Sequence changes in a minibinder against a 2OG-Fe(II) oxygenase

The binder covers a surface formed by the target's N-terminal segment and a β-strand from later in the chain, together with the loops that flank that strand. The target is a 2OG-Fe(II) oxygenase from Gammaproteobacteria, possibly a single domain of it, and the binder is a 76-residue miniprotein. All structures and binding outcomes here are computed predictions, with no experimental measurement behind them.

Target sequence: MTENPIAQLTPVYFADLANAEAVNSALFDAFEREKHGADVRRTHLFAGRYENTYLPAGRIPELAPVSALAQATACRILDRTRLRQGFWFNEMHPGQRTTVHDHAEGNELLSAVYYVYCPEESGRLILHDDEAQVVVKPRPGLLVLFAPDLPHEVEINASRQTRLSIAFNFGPADDPA

Starting binder sequence: MPIIDQFEDKEEFRKALLEALEKGKAVVSYKDANGKTQTLKIERPGPDEPIPFIFEAMGVILNLSLKVVEELIKEL

Predicted structure:
């Protein structure tokens, strides 16, 4: 199997999922099916709508192609054979934005975002690296990977629809999940 | 700088940076990770702009300060 290519621009890495349209359609439907389950943890409540949804890994088998791409890509970037992977779904609702933050807490080695459904004008990802700024227009099937301590923000979702993405954090393989 | 590493011909990239610095814009080609030829567009909108250099390729915009561009030229 040929390795999936990784593009890099400054401290930010990019990869694309093969056959993303079919995978994303299944993922979208599966997320809508599972997001209100009793054992689902939701955080970041804004105006009656949660932004982050944490599903148990076995609840959404449709994630497998994305999880595998993210894992393999992160391992190649970090030159490791194994990594602990955590994930959650992010819904960026109309009018929402994310102010500058990072993921420097804990033992995270790499962070990533994968885009499932991207309404036009649904908010670009902006990463800040000292005297440089990387602006990424979301598109379905795009995986973006970056250092956990890289400050970043998301522009306002100016569309009338919710943008769906999946966030990943990677740490040392022996760390608790 | 990872952007430098994407160019097989670093002198061509250096010339593009110098052209953008002097004339306000430049275009340079490179091969991406798939071996496909891509175009990097470099623009310097003006000395009064908050971000003086705009690099655009593959749907991604990289905004660089003059300091970073000067460091890139020095490394090349």
């Amino acid at each position: 199997m040929t390795e999936n290519p990784i593009a890099q621009l400054t401290p930010v890495y990019f990869a694309d999922l093969a056959n993303a349209e079919a995978v994303n359609s299944a993922l979208f439907d599966a997320f809508e099916r599972e997001k209100h389950g009793a054992d689902v943890r939701r955080t970041h409540l804004f105006a009656g709508r949660y932004e982050n949804t944490y599903l148990p890994a076995g609840r959404i088998p449709e994630l497998a192609p994305v999880s595998a791409l993210a894992q393999a890509t992160a391992c190649r970037i970090l030159d490791r054979t194994r990594l602990r992977q955590g994930f959650w779904f992010n819904e960026m609702h109309p009018g929402q934005r994310t102010t500058v933050h990072d993921h420097a807490e804990g033992n995270e080695l790499l962070s990533a975002v994968y885009y499932v459904y991207c309404p036009e004008e649904s908010g670009r990802l902006i990463l800040h690296d000292d005297e440089a700024q990387v602006v990424v227009k979301p598109r379905p099937g795009l995986l973006v990977l970056f250092a956990p301590d890289l400050p970043h923000e998301v522009e306002i979702n100016a569309s009338r629809q919710t943008r769906l993405s999946i966030a990943f954090n990677f740490g040392p393989a022996d760390d608790p999940a | 700088m990872p952007i430098i590493d994407q160019f097989e011909d670093k002198e061509e990239f250096r010339k593009a940076l110098l052209e953008a610095l002097e004339k306000g814009k430049a275009v340079v080609s490179y091969k991406d990770a798939n071996g496909k030829t891509q175009t990097l567009k470099i623009e310097r909108p003006g000395p009064d702009e908050p971000i003086p250099f705009i690099f655009e390729a593959m749907g991604v915009i990289l905004n660089l300060s003059l300091k970073v561009v000067e460091e890139l030229i020095k490394e090349l």

In the starting model, the binder's fourth strand runs alongside the target's strand, with backbone hydrogen bonds from binder I61, N63 and S65 to target V135, Q133 and E131, respectively. The binder's N-terminal loop lies against target Q8, L9 and T10. Each round changes the parent sequence, meaning the best binder so far, and is compared with it.

Round 1 introduces A33E/N34D into a binder loop. A33 grazes target P5 and I6, and N34 rests against target P5. The same variant carries G59I in the fourth strand, where the glycine lies lightly against target V135 and K137. The A33E/N34D/G59I variant is predicted to bind far less strongly. No reliable complex is obtained, so its contacts cannot be described. Acidic groups may suit the nonpolar proline and isoleucine poorly, or a branched side chain may crowd position 59, but these effects cannot be separated.

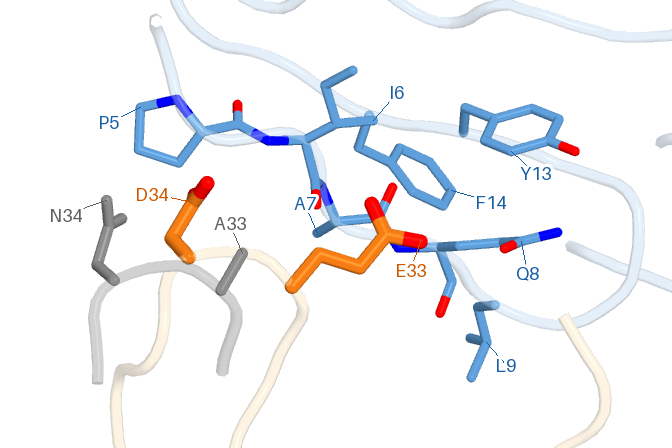
A33E and N34D laid onto the earlier design's pose near target P5 and I6, with old side chains in gray, new ones in orange and target residues in blue. Here and below, any dashes link polar atoms that lie close in one sampled model; the text follows the consensus of the predictions, so the two can differ.

Round 2 tests V60S/S65D/V68T. Binder V60, in the fourth strand, contacts target L9 and F14. S65, in the following loop, hydrogen-bonds to target E131, which V68 also touches from the second helix. Predicted affinity is much lower than that of the parent sequence, and the binder has no dependable placement. Serine offers little to a hydrophobic patch, and aspartate could repel the target glutamate, although no single change can be held responsible.

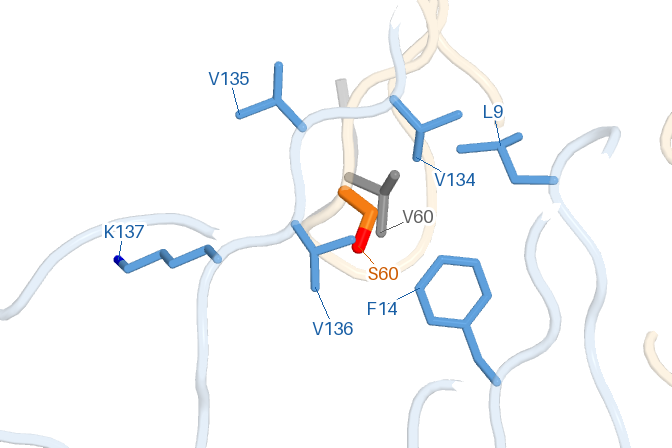
V60S near target L9, F14 and V136.

Round 3 combines Q6L/P45E/N63F. Binder Q6, in the N-terminal loop, hydrogen-bonds to the backbone of target Q8, while P45 sits in a loop with no lasting target contact. N63 meets target Q133 through both backbone and side chain. All told, the variant is predicted to bind more strongly, and it becomes the parent sequence. L6 now lies against target L9, and E45 stays clear of the target. F63 keeps the backbone bond and covers both target Q133 and V135. Exchanging polar bonds for buried nonpolar surface plausibly explains the gain, though this round does not apportion it.

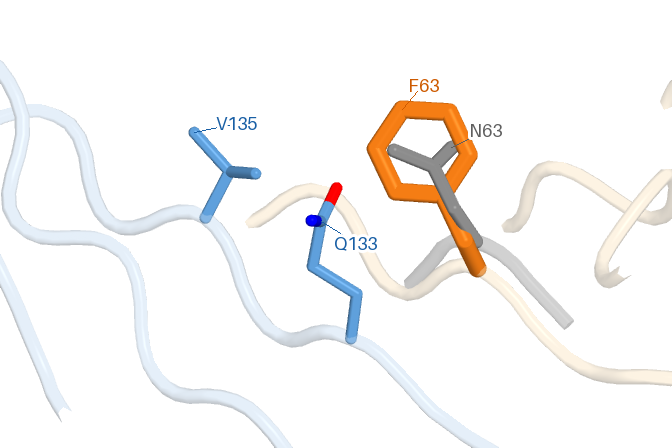
N63F beside target Q133 and V135.

Round 4 makes I61F in the fourth strand, where the isoleucine now engages target V135 mainly through its backbone. The I61F variant is expected to bind less strongly. The ring adds contact with target V135 and the backbone bond survives, but binder L6 loses its contact with target L9. Isoleucine, being branched at the β-carbon, favors an extended backbone, and that may matter more here than added surface.

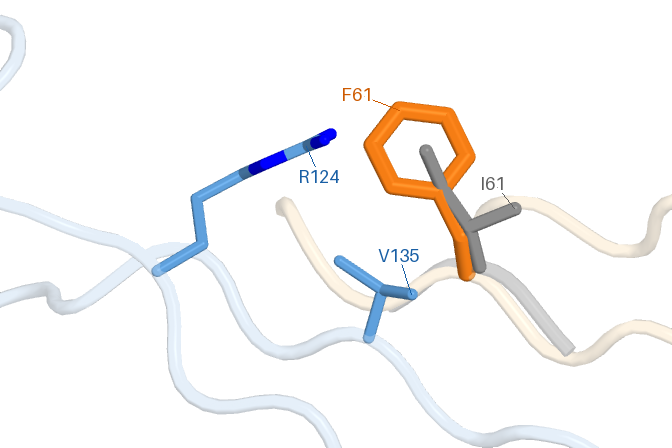
I61F near target R124 and V135.

Round 5 makes K67I in the second helix, replacing a lysine that only brushes target E131. Affinity for the target is computed to be lower than the parent's. I67 makes no persistent contact. Even a loosely placed positive charge may help near this glutamate, and isoleucine cannot supply that attraction.

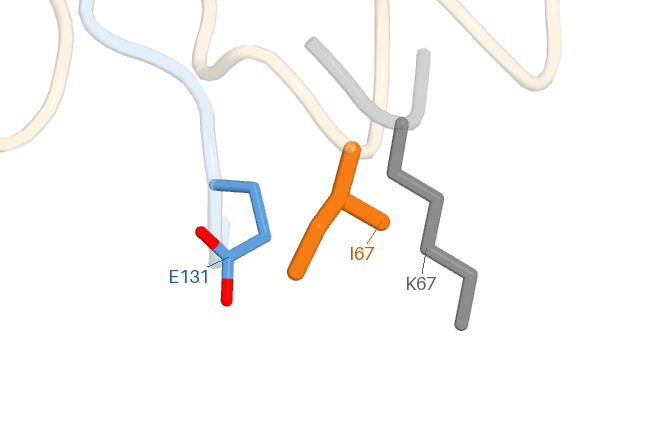
K67I near target E131.

Round 6 tests L62N in the middle of the fourth strand, where the leucine lightly touches target T10, A132, Q133 and V134. All told, the variant is expected to bind far more weakly. N62 contacts target L9, but the binder shifts, and its L6 and V60 both lose hold of that same residue. A polar amide probably sits poorly in this largely nonpolar space, so the leucine seems to matter more than its light contacts suggest.

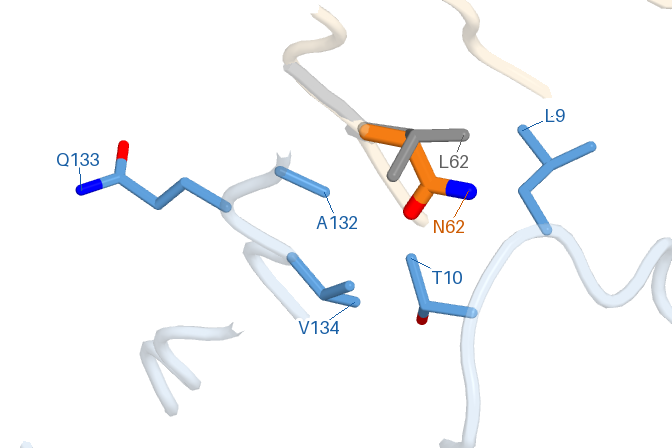
L62N among target L9, T10, A132, Q133 and V134.

Round 7 introduces I4V/V60L/F63N. Binder I4, in the N-terminal loop, touches target L9, V60 touches target L9 and F14, and F63 spans target Q133 and V135. This variant is predicted to bind less strongly. V4 no longer holds steady contact, L60 retains only target F14, and binder L6 also leaves target L9. N63 recovers its side-chain bond to target Q133 but gives up V135, which binder I61 now touches. The thinner cover over target L9 is one likely cost among these combined changes.

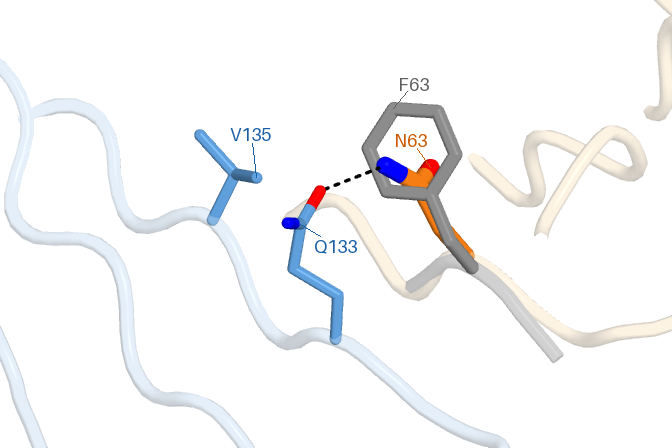
F63N beside target Q133 and V135.

Round 8 tests I4V/I61L/V68I, altering the binder residues that meet target L9, V135 and E131, respectively. Predicted affinity is lower than for the parent sequence. L61 keeps the backbone bond and I68 still touches target E131, but V4 and binder L6 both lose target L9. Elsewhere, binder P2 gains contact with target T10, binder N34 with target P5, and binder K67 forms a salt bridge with target E131. These additions apparently fail to offset the losses at target L9, the removal of β-branching at position 61, or both.

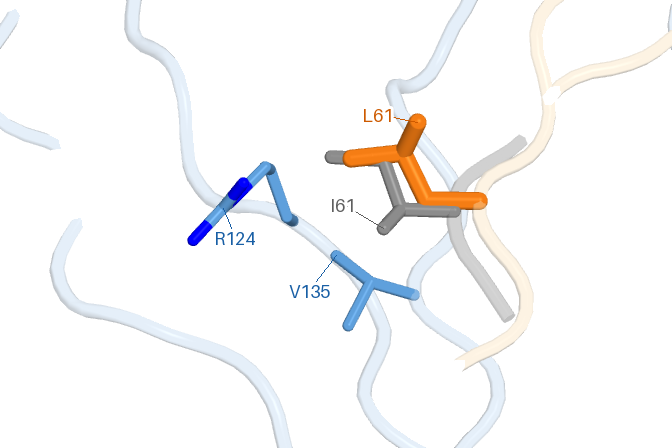
I61L near target R124 and V135.

Round 9 makes I51S in the binder's third strand, where the isoleucine rests against target Q133. Overall, the variant is modelled as binding more weakly. S51 only skims target E131, and binder S65 loses its close packing with that glutamate, although binder L62 gains contact with target V134. The larger nonpolar side chain probably shields target Q133 and supports the adjoining part of the interface.

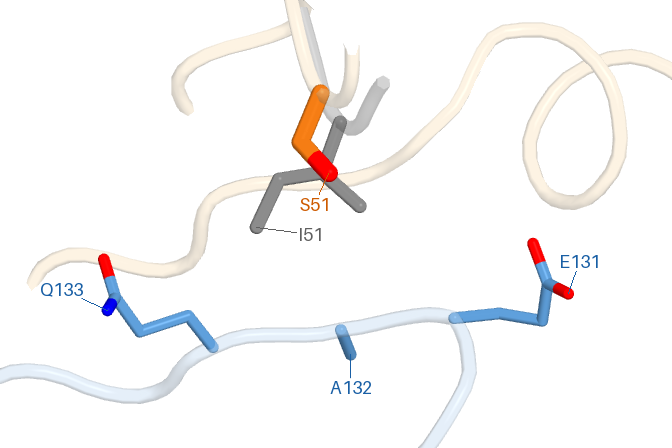
I51S near target E131, A132 and Q133.

Round 10 combines P2Q/G59Q/K67F. Binder P2, near the N-terminus, lies loosely against target Q8 and T10, G59 forms a backbone hydrogen bond with target K137, and K67 brushes target E131. The variant is computed to bind much less strongly, and its position on the target cannot be assigned with confidence. Removing the lysine's charge is consistent with the loss seen for K67I, but the greater drop here could involve any of the three changes.

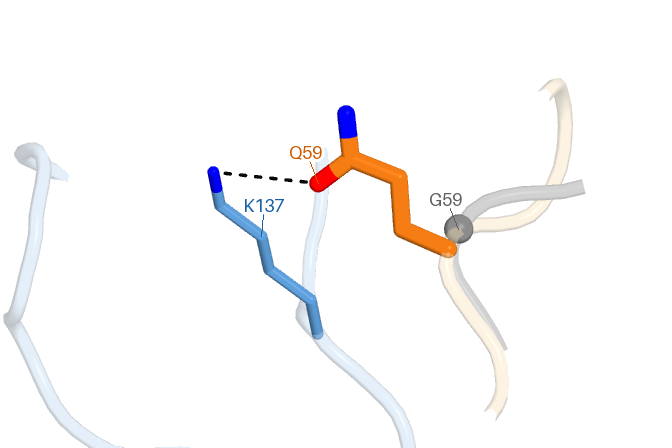
G59Q beside target K137.

Round 11 makes I61P, at the residue whose backbone pairs with target V135. Predicted affinity is far below the parent's, and no trustworthy bound arrangement emerges. Proline has no amide hydrogen to donate and fits poorly into a regular strand, so it probably disrupts the pairing between the two proteins.

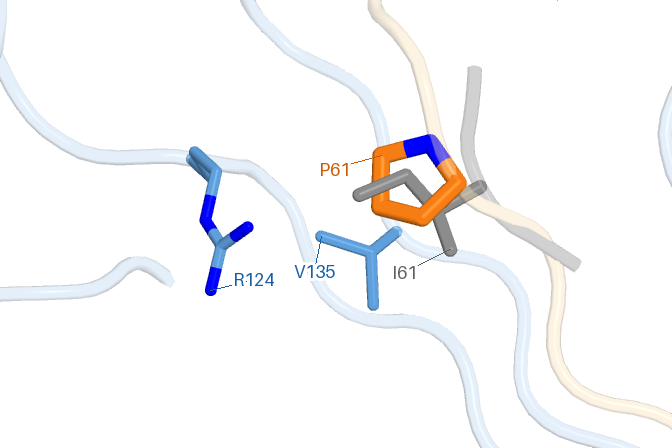
I61P laid onto the earlier design's pose near target R124 and V135.

Round 12 makes F63L, replacing the ring that covers target Q133 and V135. All told, the variant is predicted to bind more weakly. L63 keeps the backbone bond and the contact with target Q133 but no longer reaches V135. Binder L6 loses target L9, while binder K67 gains a salt bridge to target E131. This single change supports a contribution from F63 itself, probably because its ring can span both target side chains.

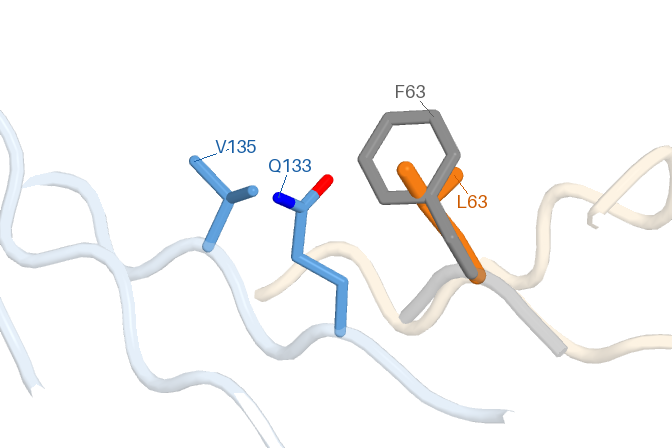
F63L beside target Q133 and V135.

Round 13 tests M1I/I61E/F63Y. The binder's terminal M1 has no regular target contact, I61 pairs with target V135, and F63 covers target Q133 and V135. The variant is expected to bind less strongly. I1 remains uninvolved and both backbone bonds persist, but the side chain of Y63 holds only target V135. The binder shifts, its L6 and V60 leave target L9, and its L64 leaves target A132, although its K67 again forms the salt bridge. Glutamate's weaker preference for strands or the added hydroxyl could each disturb the fit.

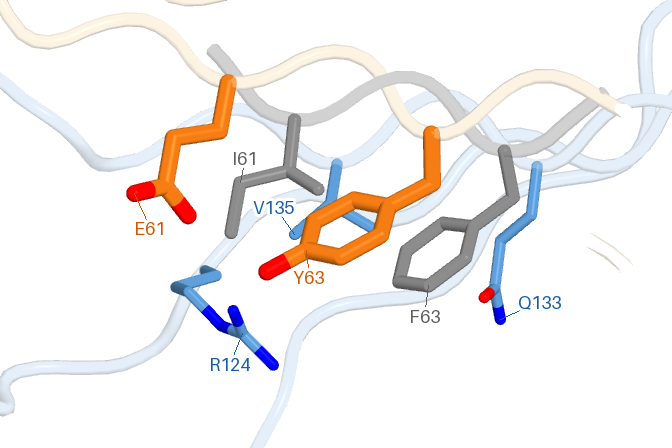
F63Y and I61E near target R124, Q133 and V135.

Round 14 makes G59N, where the glycine's backbone bonds to target K137. Predicted affinity is similar to that of the parent sequence, which is retained. N59 keeps that bond, adds hydrogen bonds to the backbone of target K137 and to target R139, and rests against both. Binder M58, however, loses its backbone bond to target R139, so gains and losses may roughly cancel. Position 59 can evidently accommodate a side chain, and the results of rounds 1 and 10 do not establish a need for glycine.

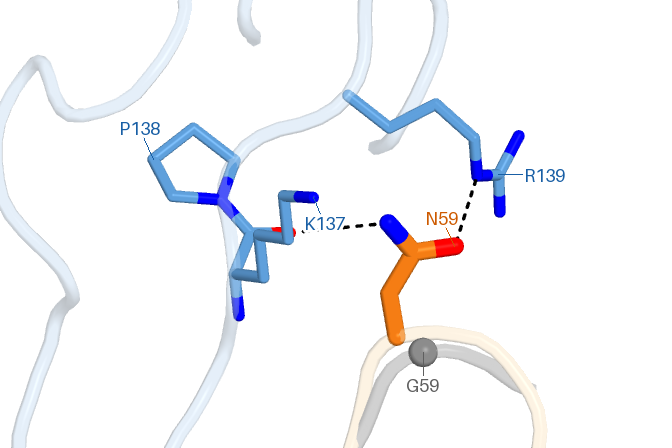
G59N beside target K137, P138 and R139.

Round 15 makes D5T in the N-terminal loop, where the aspartate pairs with target Q8 backbone to backbone. On balance, the variant is computed to bind more strongly, and it becomes the parent sequence. T5 preserves the pairing and adds a hydrogen bond to the backbone of target Q8. Its hydroxyl and its preference for an extended conformation probably both help secure this loop against the target.

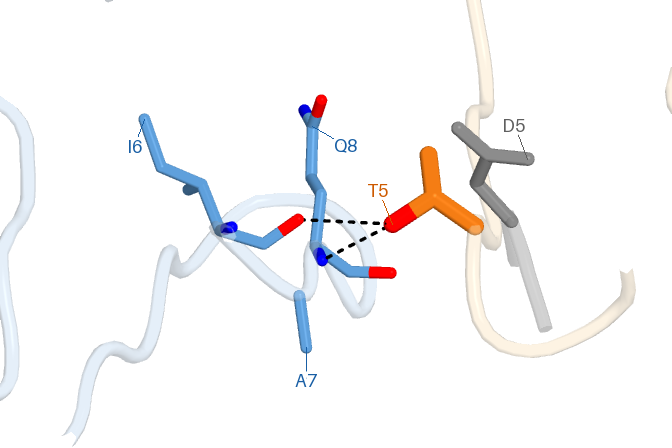
D5T beside target I6, A7 and Q8.

Round 16 makes L62Y, replacing a leucine in light contact with target L9, T10, A132, Q133 and V134. The L62Y variant is predicted to bind less strongly. The tyrosine presses against target L9 and V134, and binder L6 gains contact with target A7, so the contacts alone do not explain the decline. Together with L62N, the result suggests that this space prefers a moderately sized aliphatic group to a polar or bulky one.

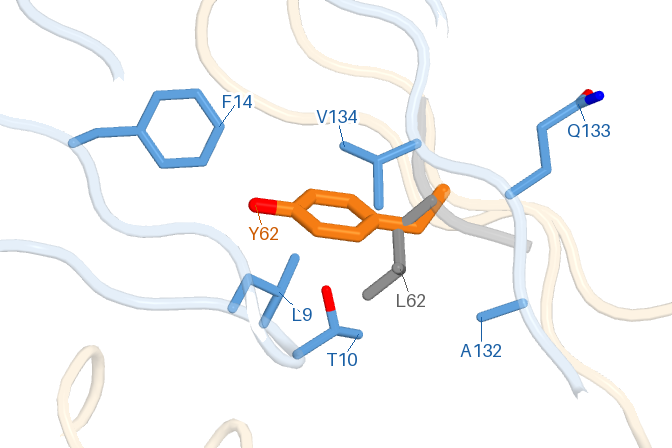
L62Y among target L9, T10, F14 and V134.

Round 17 makes F53L in the third strand, at a phenylalanine with no sustained target contact. Predicted affinity is higher than the parent's, and the change is kept. L53 also stays away from the target, so direct contacts do not account for the gain. An adjustment within the binder's own fold is possible but remains an inference.

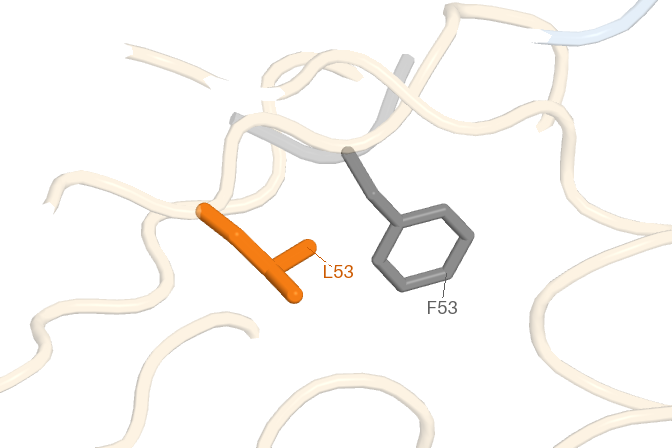
F53L with the old binder laid onto the new pose, and no target residue close enough to be drawn.

The best design overall carries D5T/Q6L/P45E/F53L/N63F. It is predicted to bind far more strongly than the starting binder, and its interface is modelled with confidence.

Final binder sequence: MPIITLFEDKEEFRKALLEALEKGKAVVSYKDANGKTQTLKIEREGPDEPIPLIFEAMGVILFLSLKVVEELIKEL

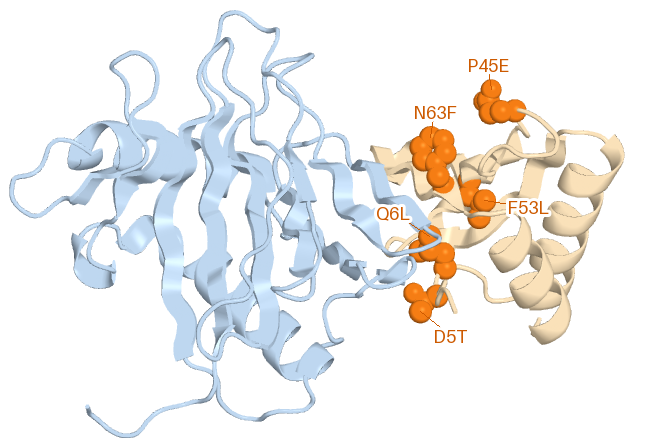
The whole final complex, with the target in pale blue, the binder in pale orange and side chains that differ from the start as orange spheres.

The predictions favor a binder that pairs with two stretches of target backbone. In the final model, binder G59, I61, F63 and S65 bond to target K137, V135, Q133 and E131, while binder I3 and T5 bond to target T10 and Q8. The preferred side chains along these stretches are threonine at position 5, isoleucine at 61 and phenylalanine at 63, with asparagine tolerated at 59.

They also favor nonpolar cover over target L9 and F14. Binder I4, F55, M58 and V60 surround target L9, the last two also reach target F14, and binder L6 now lies against target A7. Leucine is preferred at binder position 62 and isoleucine at 51, and the surroundings of target E131 suit serine at 65 and lysine at 67. The predictions argue against proline in the pairing strand, polar or bulky replacements at 62, loss of the positive charge at 67 and, less certainly, an acidic residue facing target E131. Added contacts alone are a poor guide, particularly when they come at the expense of the cover over target L9.